# Designing a minibinder against a protein adenylyltransferase

The target is a protein adenylyltransferase, or possibly one domain of it.

Target sequence: MFMSQDRPKLSLEALRQRRSDILQIAKAHGARNVRVFGSVARGDEGSDSDIDLLVDLEPRRNLMDLGHLIMDLQDLLGRRVDVVEPEALHWYIRDRVLKEAVVL

Starting binder, 89 residues: SIFSDEFLRLLEQFVRAFVNNGRLSDKQLDEFIEFLIEEVGKENPEFGKELAESYRKEREKGYSSEEAYREIKRKLKRNFPELRKYFDQ

In silico complex, binder last:
């Protein structure tokens, strides 16, 4: 009998069920155009996979806004979340990430 | 810890973002360094001032944001051992 419980994977579909809450939190921190990339976007996520999000921040927002956005999303989703702006992506992978990213 | 839970959570997130694939731009890394100096300065104003001066001097000498971060990190780990686990995750 199971003595422990593994966390279920947080798939793209599961994220989209929370779309309204995710987008409201993003907007509160000046983030828009929320996209998913990485393992969840490719459909190869595991139960311990980070949730990788790509956003556009308003020009007057800074790292603190991004940090609080990350914290609020982690509180909502119960998973580790990384939020990245396109300009922070390494140039070598930027094109690939942008092509794989899917709108939440 | 004398540091707030909010500070420690943000510290953890920003270290992870930097270490994991360098997902902070140079500008964001400088913002992170300034955040560290400001928060430490709330707890120890004289040390915060010394860090700010040291950081400013290093950047004037042409050290990169990453090099300046490494030096600030070293000083913080030395003076606040409880922060070591957040930097060494």
């Amino acid at each position: 009998m199971f003595m422990s419980q593994d966390r279920p994977k947080l798939s793209l579909e599961a994220l989209r069920q929370r779309r309204s809450d995710i987008l409201q939190i993003a907007k509160a921190h000046g983030a828009r155009n929320v996209r998913v990339f990485g393992s969840v976007a490719r459909g190869d996520e595991g139960s311990d996979s980070d949730i990788d999000l790509l956003v556009d921040l308003e020009p007057r927002r800074n790292l603190m806004d991004l940090g609080h956005l990350i914290m609020d999303l982690q509180d909502l989703l119960g998973r580790r979340v990384d939020v990245v702006e396109p300009e922070a992506l390494h140039w070598y992978i930027r094109d690939r990430v942008l092509k794989e990213a899917v709108v939440l | 810890s004398i540091f707030s839970d909010e500070f420690l959570r943000l510290l953890e997130q920003f270290v992870r973002a930097f270490v994991n694939n360098g997902r902070l731009s140079d500008k964001q890394l400088d913002e992170f360094i300034e955040f560290l100096i400001e928060e430490v300065g709330k707890e120890n104003p004289e040390f915060g001032k010394e860090l700010a001066e040291s950081y400013r001097k290093e950047r004037e000498k042409g050290y990169s944001s990453e090099e300046a971060y490494r030096e600030i990190k070293r000083k913080l780990k030395r003076n606040f051992p409880e922060l070591r686990k957040y930097f060494d995750q």

The site combines a largely hydrophobic helical face on the target (Leu63, Met64, Gly67, Ile70, Met71) with neighbouring strands and loops rich in charge (Asp52, Arg80, Asp82, Glu85). The binder meets it with helix 1, helix 2 and the loop between them.

All structures and effects here are computed predictions, judged at the interface, rather than measurements. Every mutation is in the binder, and each variant is built on and compared with the best design so far, the template.

## The charged rim and the middle of helix 1

Q28R changes a helix 2 glutamine that rests on target Leu63 and hydrogen-bonds to Glu85. Computed binding goes up, and this variant becomes the template. Arg28 keeps the Leu63 contact, adds Asn62 and forms a salt bridge with Glu85. Charge pairing likely explains the gain, which comes even though binder Arg23 stops packing on target Phe37 and Val84.

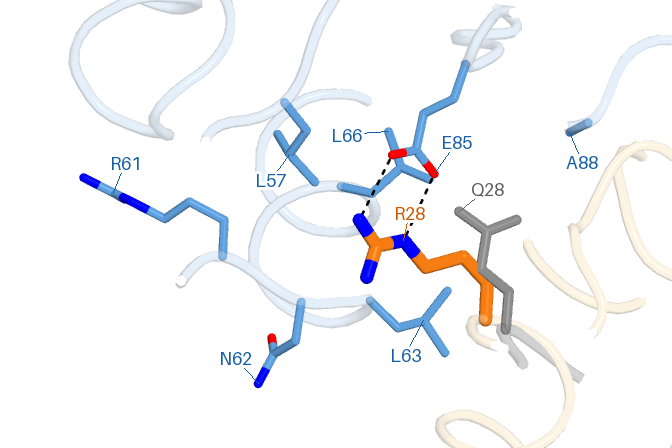
Q28R near target Asn62, Leu63 and Glu85, with the old side chain in gray, the new one in orange and target residues in blue. Each close-up shows one of several predicted models, with close polar atoms joined by dashes; the discussion ignores those that don't recur across predictions.

Q13S, F14L and R16K arrive together in helix 1. Gln13 lies against target Ile70, Phe14 against Leu63 and Gly67, and Arg16 against Arg80 while pairing with Asp82. Predicted binding is much weaker. Ser13 only grazes the target, Leu14 keeps the same partners, and Lys16 trades the salt bridge for a backbone hydrogen bond with Arg80. Binder Glu6 also loses its hydrogen bond to target His68. Shorter side chains probably fill the site less well, but no single mutation can be blamed.

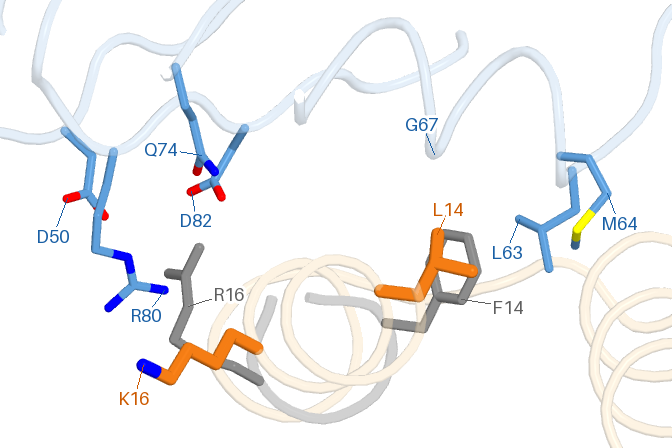
R16K and F14L with target Leu63, Gly67, Arg80 and Asp82.

R16E reverses the charge of the arginine that pairs with target Asp82 and sits beside the similarly charged Arg80. It is predicted to weaken binding. Glu16 does form a salt bridge with Arg80, but the one with Asp82 is gone. Reaching Asp82 seems to matter more than relieving the repulsion.

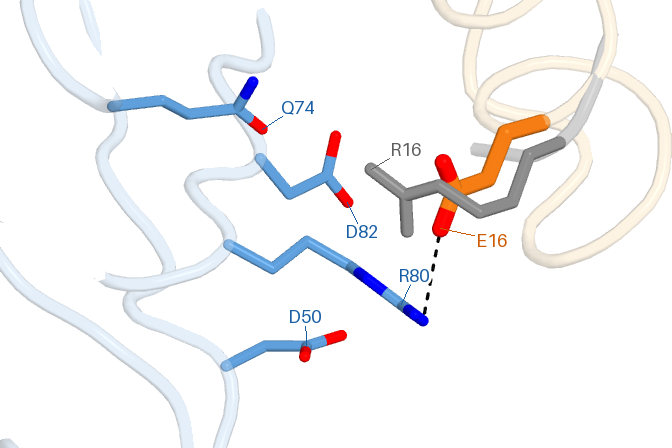
R16E with target Asp50, Gln74, Arg80 and Asp82.

## Helix 3 and the binder's face over Leu63 and Met64

Y55F removes a hydroxyl from a helix 3 residue with no steady target contact. Predicted binding is essentially unchanged, and the template stays. Phe55 is also off the interface, which probably explains the indifference.

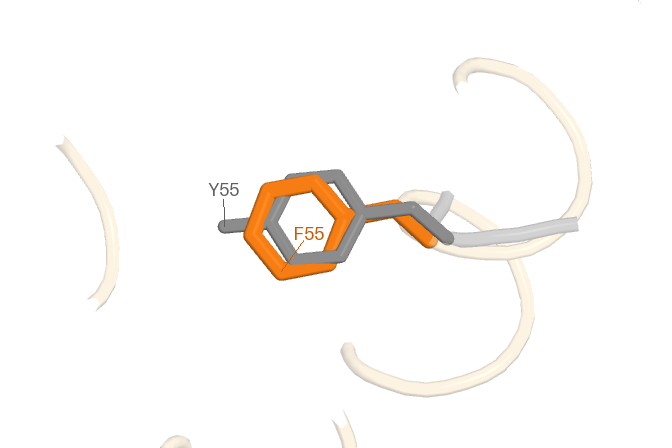
Y55F, with no target residue close enough to be drawn.

F14L, F18A and F35V shrink three phenylalanines. Phe14 covers target Leu63 and Gly67, Phe35 touches Met64, and Phe18 has no consistent partner at this stage. Computed binding goes down sharply. The variant cannot be placed reliably on the target, so its contacts are unknown. Losing so much hydrophobic bulk could undermine the interface, the binder's own core or both.

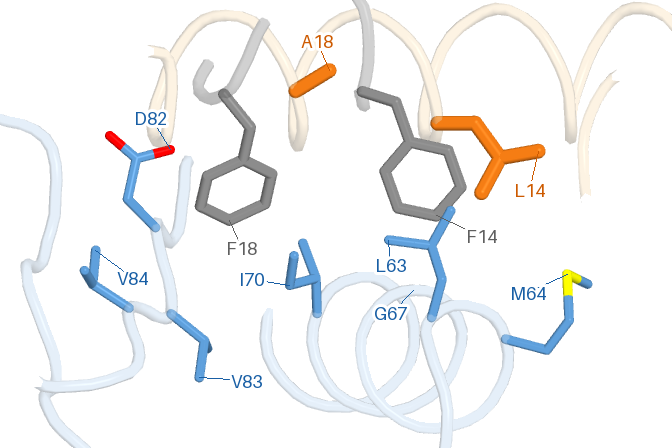
F14L and F18A laid onto the template's pose, near target Leu63, Met64, Gly67 and Ile70.

E12P, R28Q and Y63E alter two binder residues without steady target contacts, along with the arginine that pairs with target Glu85. Predicted binding is weaker. Gln28 keeps only a hydrogen bond to Glu85, while Pro12 and Glu63 stay off the target. Losing the salt bridge fits the earlier Q28R result, though a proline inside helix 1 could also be costly.

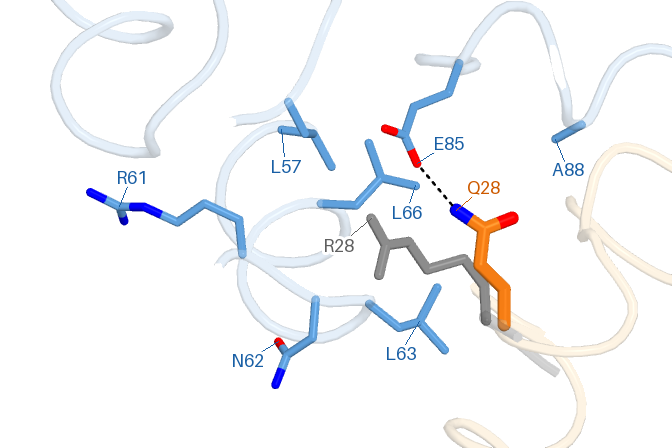
R28Q with target Asn62, Leu63 and Glu85.

Next come F14L, E31K and F35M. Phe14 and Phe35 sit on the target's hydrophobic face, while Glu31 touches Asn62 and Leu63 and hydrogen-bonds to the Leu63 backbone. The set is predicted to weaken binding greatly. The binder shifts: Leu14 moves onto Met64, Met35 touches Asn62 and Met64, and Lys31 has no steady partner. Lysine cannot accept a backbone hydrogen bond as glutamate does, so an anchor may be lost. All three variants containing F14L fall steeply, though none isolates it.

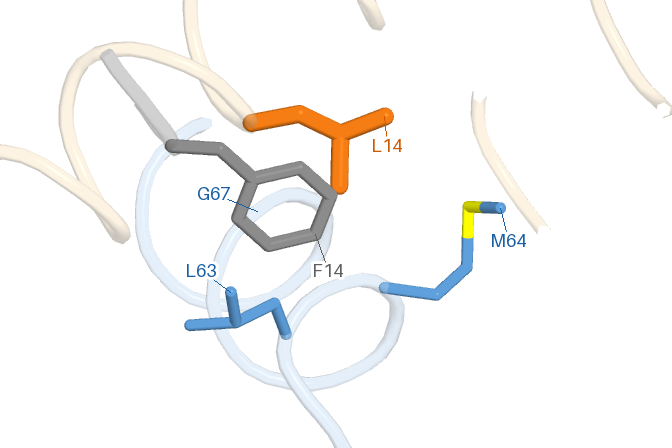
F14L with target Leu63, Met64 and Gly67, the old binder laid onto the new pose.

## Helix 1 along His68 and Met71

E6Q takes the charge off a glutamate that hydrogen-bonds to target His68. Computed binding stays about level, so the mutation is not kept. Gln6 merely brushes His68. Elsewhere, binder Arg9 loses its salt bridge to target Asp75, while binder Gln13 and Arg23 gain packing, possibly in compensation.

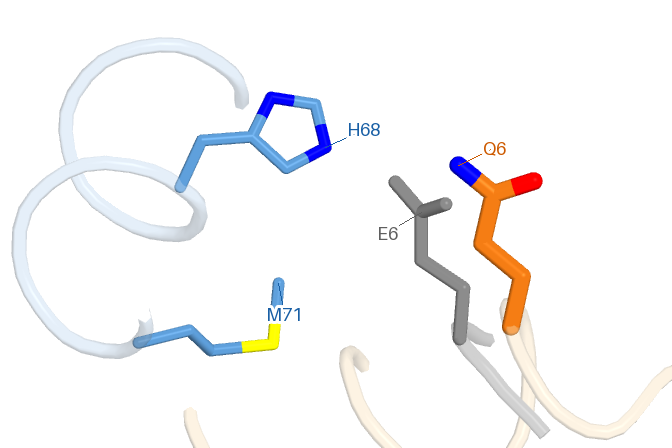
E6Q with target His68 and Met71.

E6L puts a hydrophobic side chain in place of the same His68 partner. Again, predicted binding hardly moves. Leu6 only skims target His68 and Met71, which suggests the hydrogen bond contributes little.

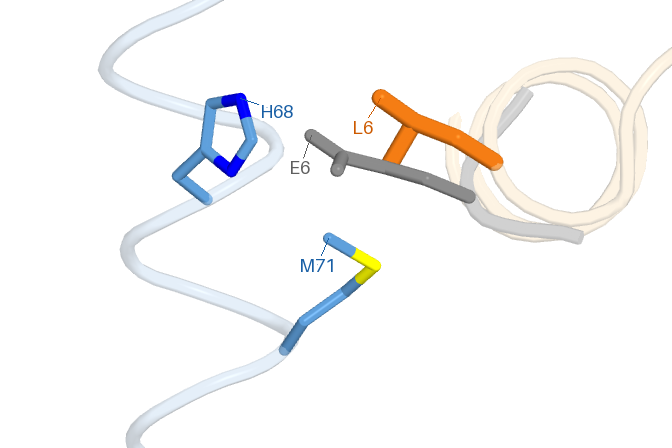
E6L with target His68 and Met71.

R9F replaces an arginine that lies along target Met71 and pairs with Asp75. Computed binding goes down. Phe9 touches Met71 and Gln74, but the salt bridge is lost, and binder Leu10 slips off Met71. The ring apparently cannot make up for those losses.

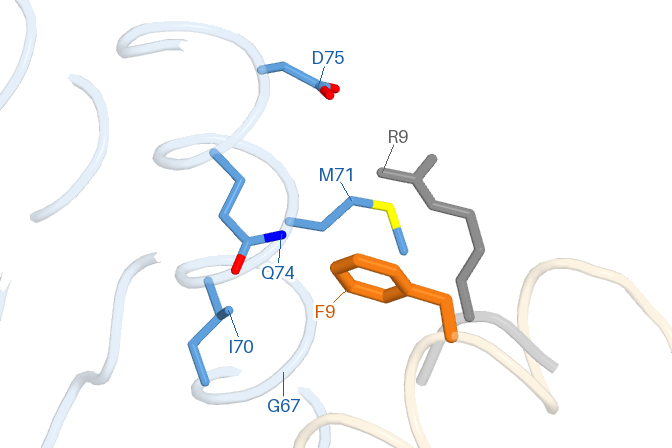
R9F with target Met71, Gln74 and Asp75.

Q13I, F47V and K85P change the glutamine on target Ile70 and two residues, in helices 3 and 5, with no steady target contact. Predicted binding is stronger, and all three enter the template. Ile13 spans Ile70 and Met71, and binder Arg23 regains target Phe37 and Val84. A branched hydrocarbon suits this greasy patch and is the likeliest cause, although Val47 and Pro85, still off the interface, may act indirectly.

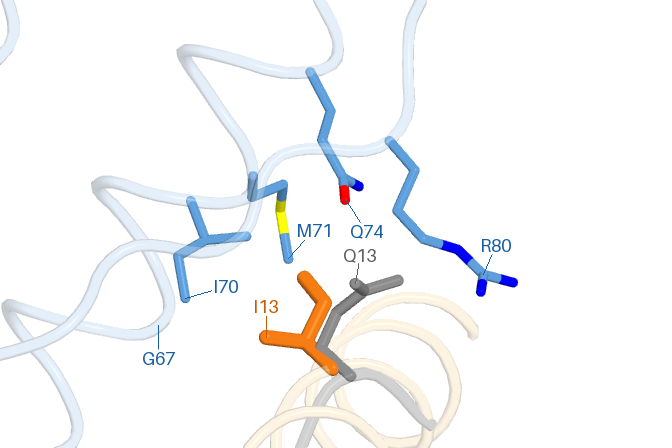
Q13I with target Gly67, Ile70, Met71 and Gln74.

## The connecting loop and its flanking helices

R16M, G22E and R23L span the end of helix 1 and the loop. In this template, Arg16 pairs with target Asp82, lies against Arg80, and hydrogen-bonds to Gln74 and the Val81 backbone. Gly22 grazes Ala88, and Arg23 covers Phe37 and Val84 while pairing with Asp52. The combination is predicted to weaken binding. Met16 scarcely reaches Arg80, Leu23 keeps only Val84, and Glu22 still just grazes Ala88. Leaving both target aspartates without these partners is a plausible cause.

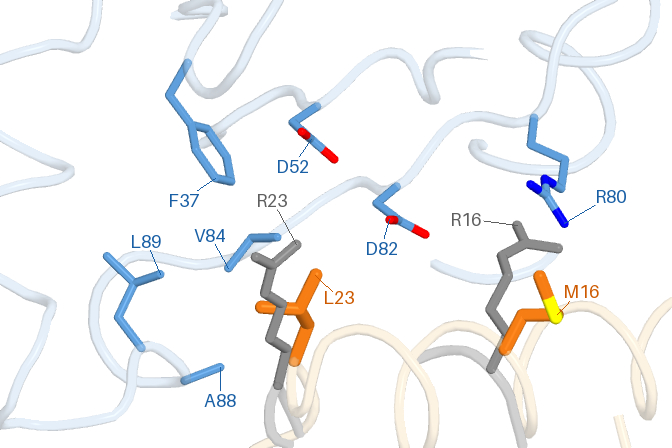
R23L and R16M with target Phe37, Asp52, Arg80, Asp82 and Val84.

E6Y swaps the glutamate bonded to target His68 for an aromatic residue. Predicted binding is about the same, and Glu6 stays. Tyr6 both hydrogen-bonds to His68 and packs against it, so even added contact seems to count for little here.

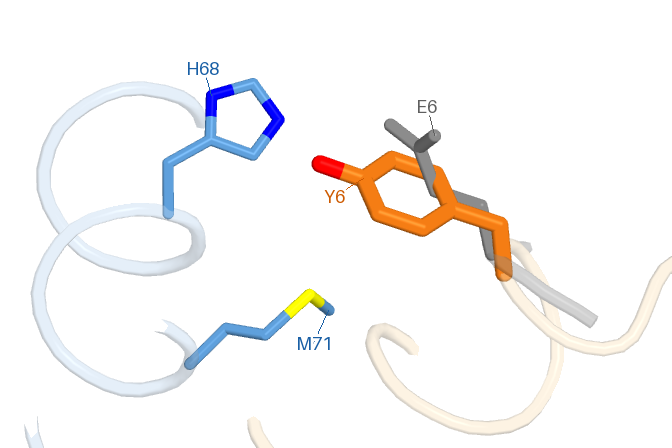
E6Y with target His68 and Met71.

L10I, R16N and F35L affect the leucine over target Gly67, His68 and Met71, the arginine paired with Asp82, and the phenylalanine on Met64. Computed binding goes down. Ile10 exchanges His68 for Met64, Leu35 keeps Met64, and binder Phe14 trades Met64 for Leu66. Asn16 retains only its packing on Arg80. That lost polar network is a likely contributor, since every variant replacing Arg16 fares worse.

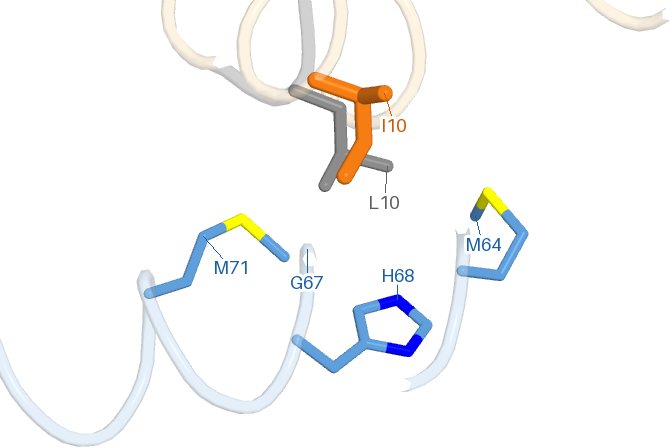
L10I with target Met64, Gly67, His68 and Met71.

S25T, V40A and K61E change a loop serine that hardly reaches target Ala88, plus residues in helices 2 and 3 without steady target contacts. Computed binding goes up, making this the template. Thr25 nestles against Glu87 and Ala88, while Ala40 and Glu61 remain off the target. Threonine's extra methyl may fill a small gap, but its effect is not isolated.

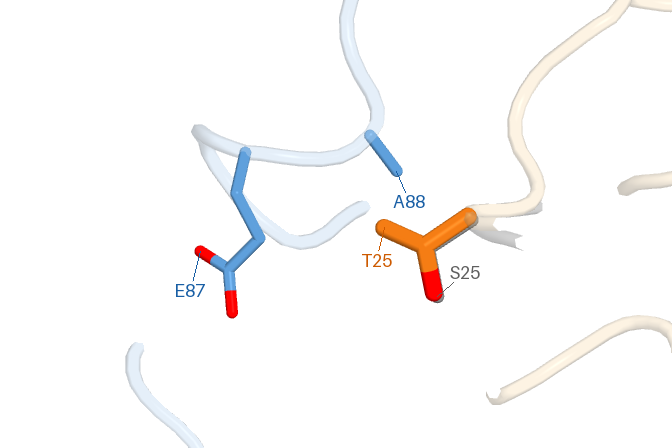
S25T with target Glu87 and Ala88.

F32W enlarges a helix 2 ring that rests on target Leu63. Predicted binding is weaker. Trp32 keeps Leu63 and binder Glu31 gains packing there, but binder Leu10, Phe14 and Ala17 lose target His68, Met64 and Asp82, respectively. The bigger ring may nudge helix 1 out of its best fit.

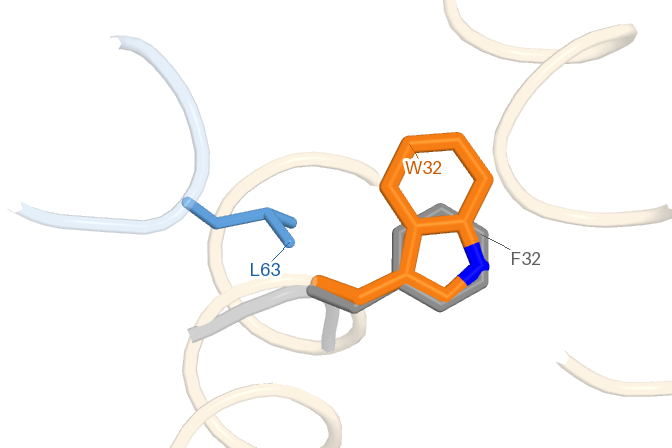
F32W with target Leu63.

L10H, F18M and G22M alter Leu10 over target Gly67, His68 and Met71, Phe18, which by now covers Leu63, Leu66 and Ile70, and Gly22 near Ala88. Together they are predicted to weaken binding. His10 keeps its partners and adds Met64, and Met22 reaches His90 and Ile93, but Met18 makes no steady contact. Binder Ala17 and Arg23 also lose target Asp82 and Phe37. Losing the ring and placing polar histidine on a hydrophobic face may outweigh the new contacts.

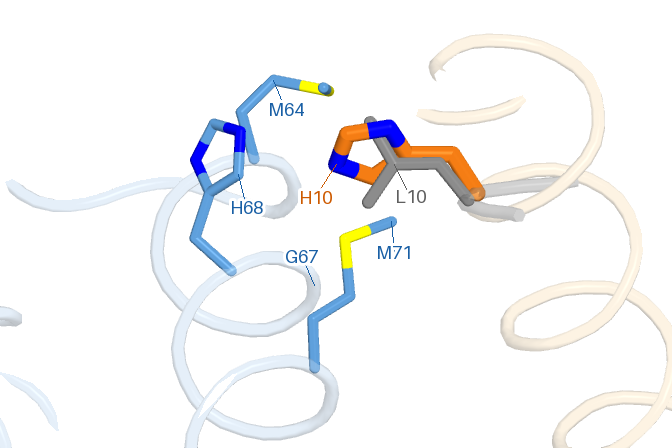
L10H with target Met64, Gly67, His68 and Met71.

## What this target wants from a binder

The best design carries Q13I, S25T, Q28R, V40A, F47V, K61E and K85P. Its predicted binding is much stronger than the starting binder's, and its interface is modelled with confidence.

Final sequence: SIFSDEFLRLLEIFVRAFVNNGRLTDKRLDEFIEFLIEEAGKENPEVGKELAESYRKEREEGYSSEEAYREIKRKLKRNFPELRPYFDQ

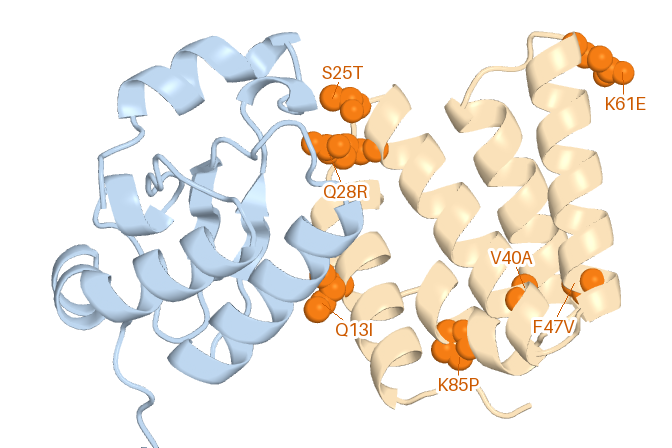
The final complex, with the target in pale blue, the binder in pale orange and side chains that differ from the start as orange spheres.

The predictions favor a hydrophobic centre, with binder Leu10, Ile13 and phenylalanines 14, 18, 32 and 35 covering the target helix from Leu63 to Met71. Around it they favor arginines facing acids: binder Arg9 with target Asp75, Arg16 with Asp82, Arg23 with Asp52 and Asp82, and Arg28 with Glu85. Binder Glu31 holds the target's Leu63 backbone, and Thr25 fits against Glu87 and Ala88. Binder position 6 tolerates varied chemistry.

Single mutations argue against an aromatic in place of Arg9, an acid at 16 and a larger ring at 32. Combined mutations suggest, less firmly, avoiding smaller or nonaromatic replacements for Phe14, Phe18 and Phe35, a polar residue at 10, lysine at 31 and the loss of Arg23.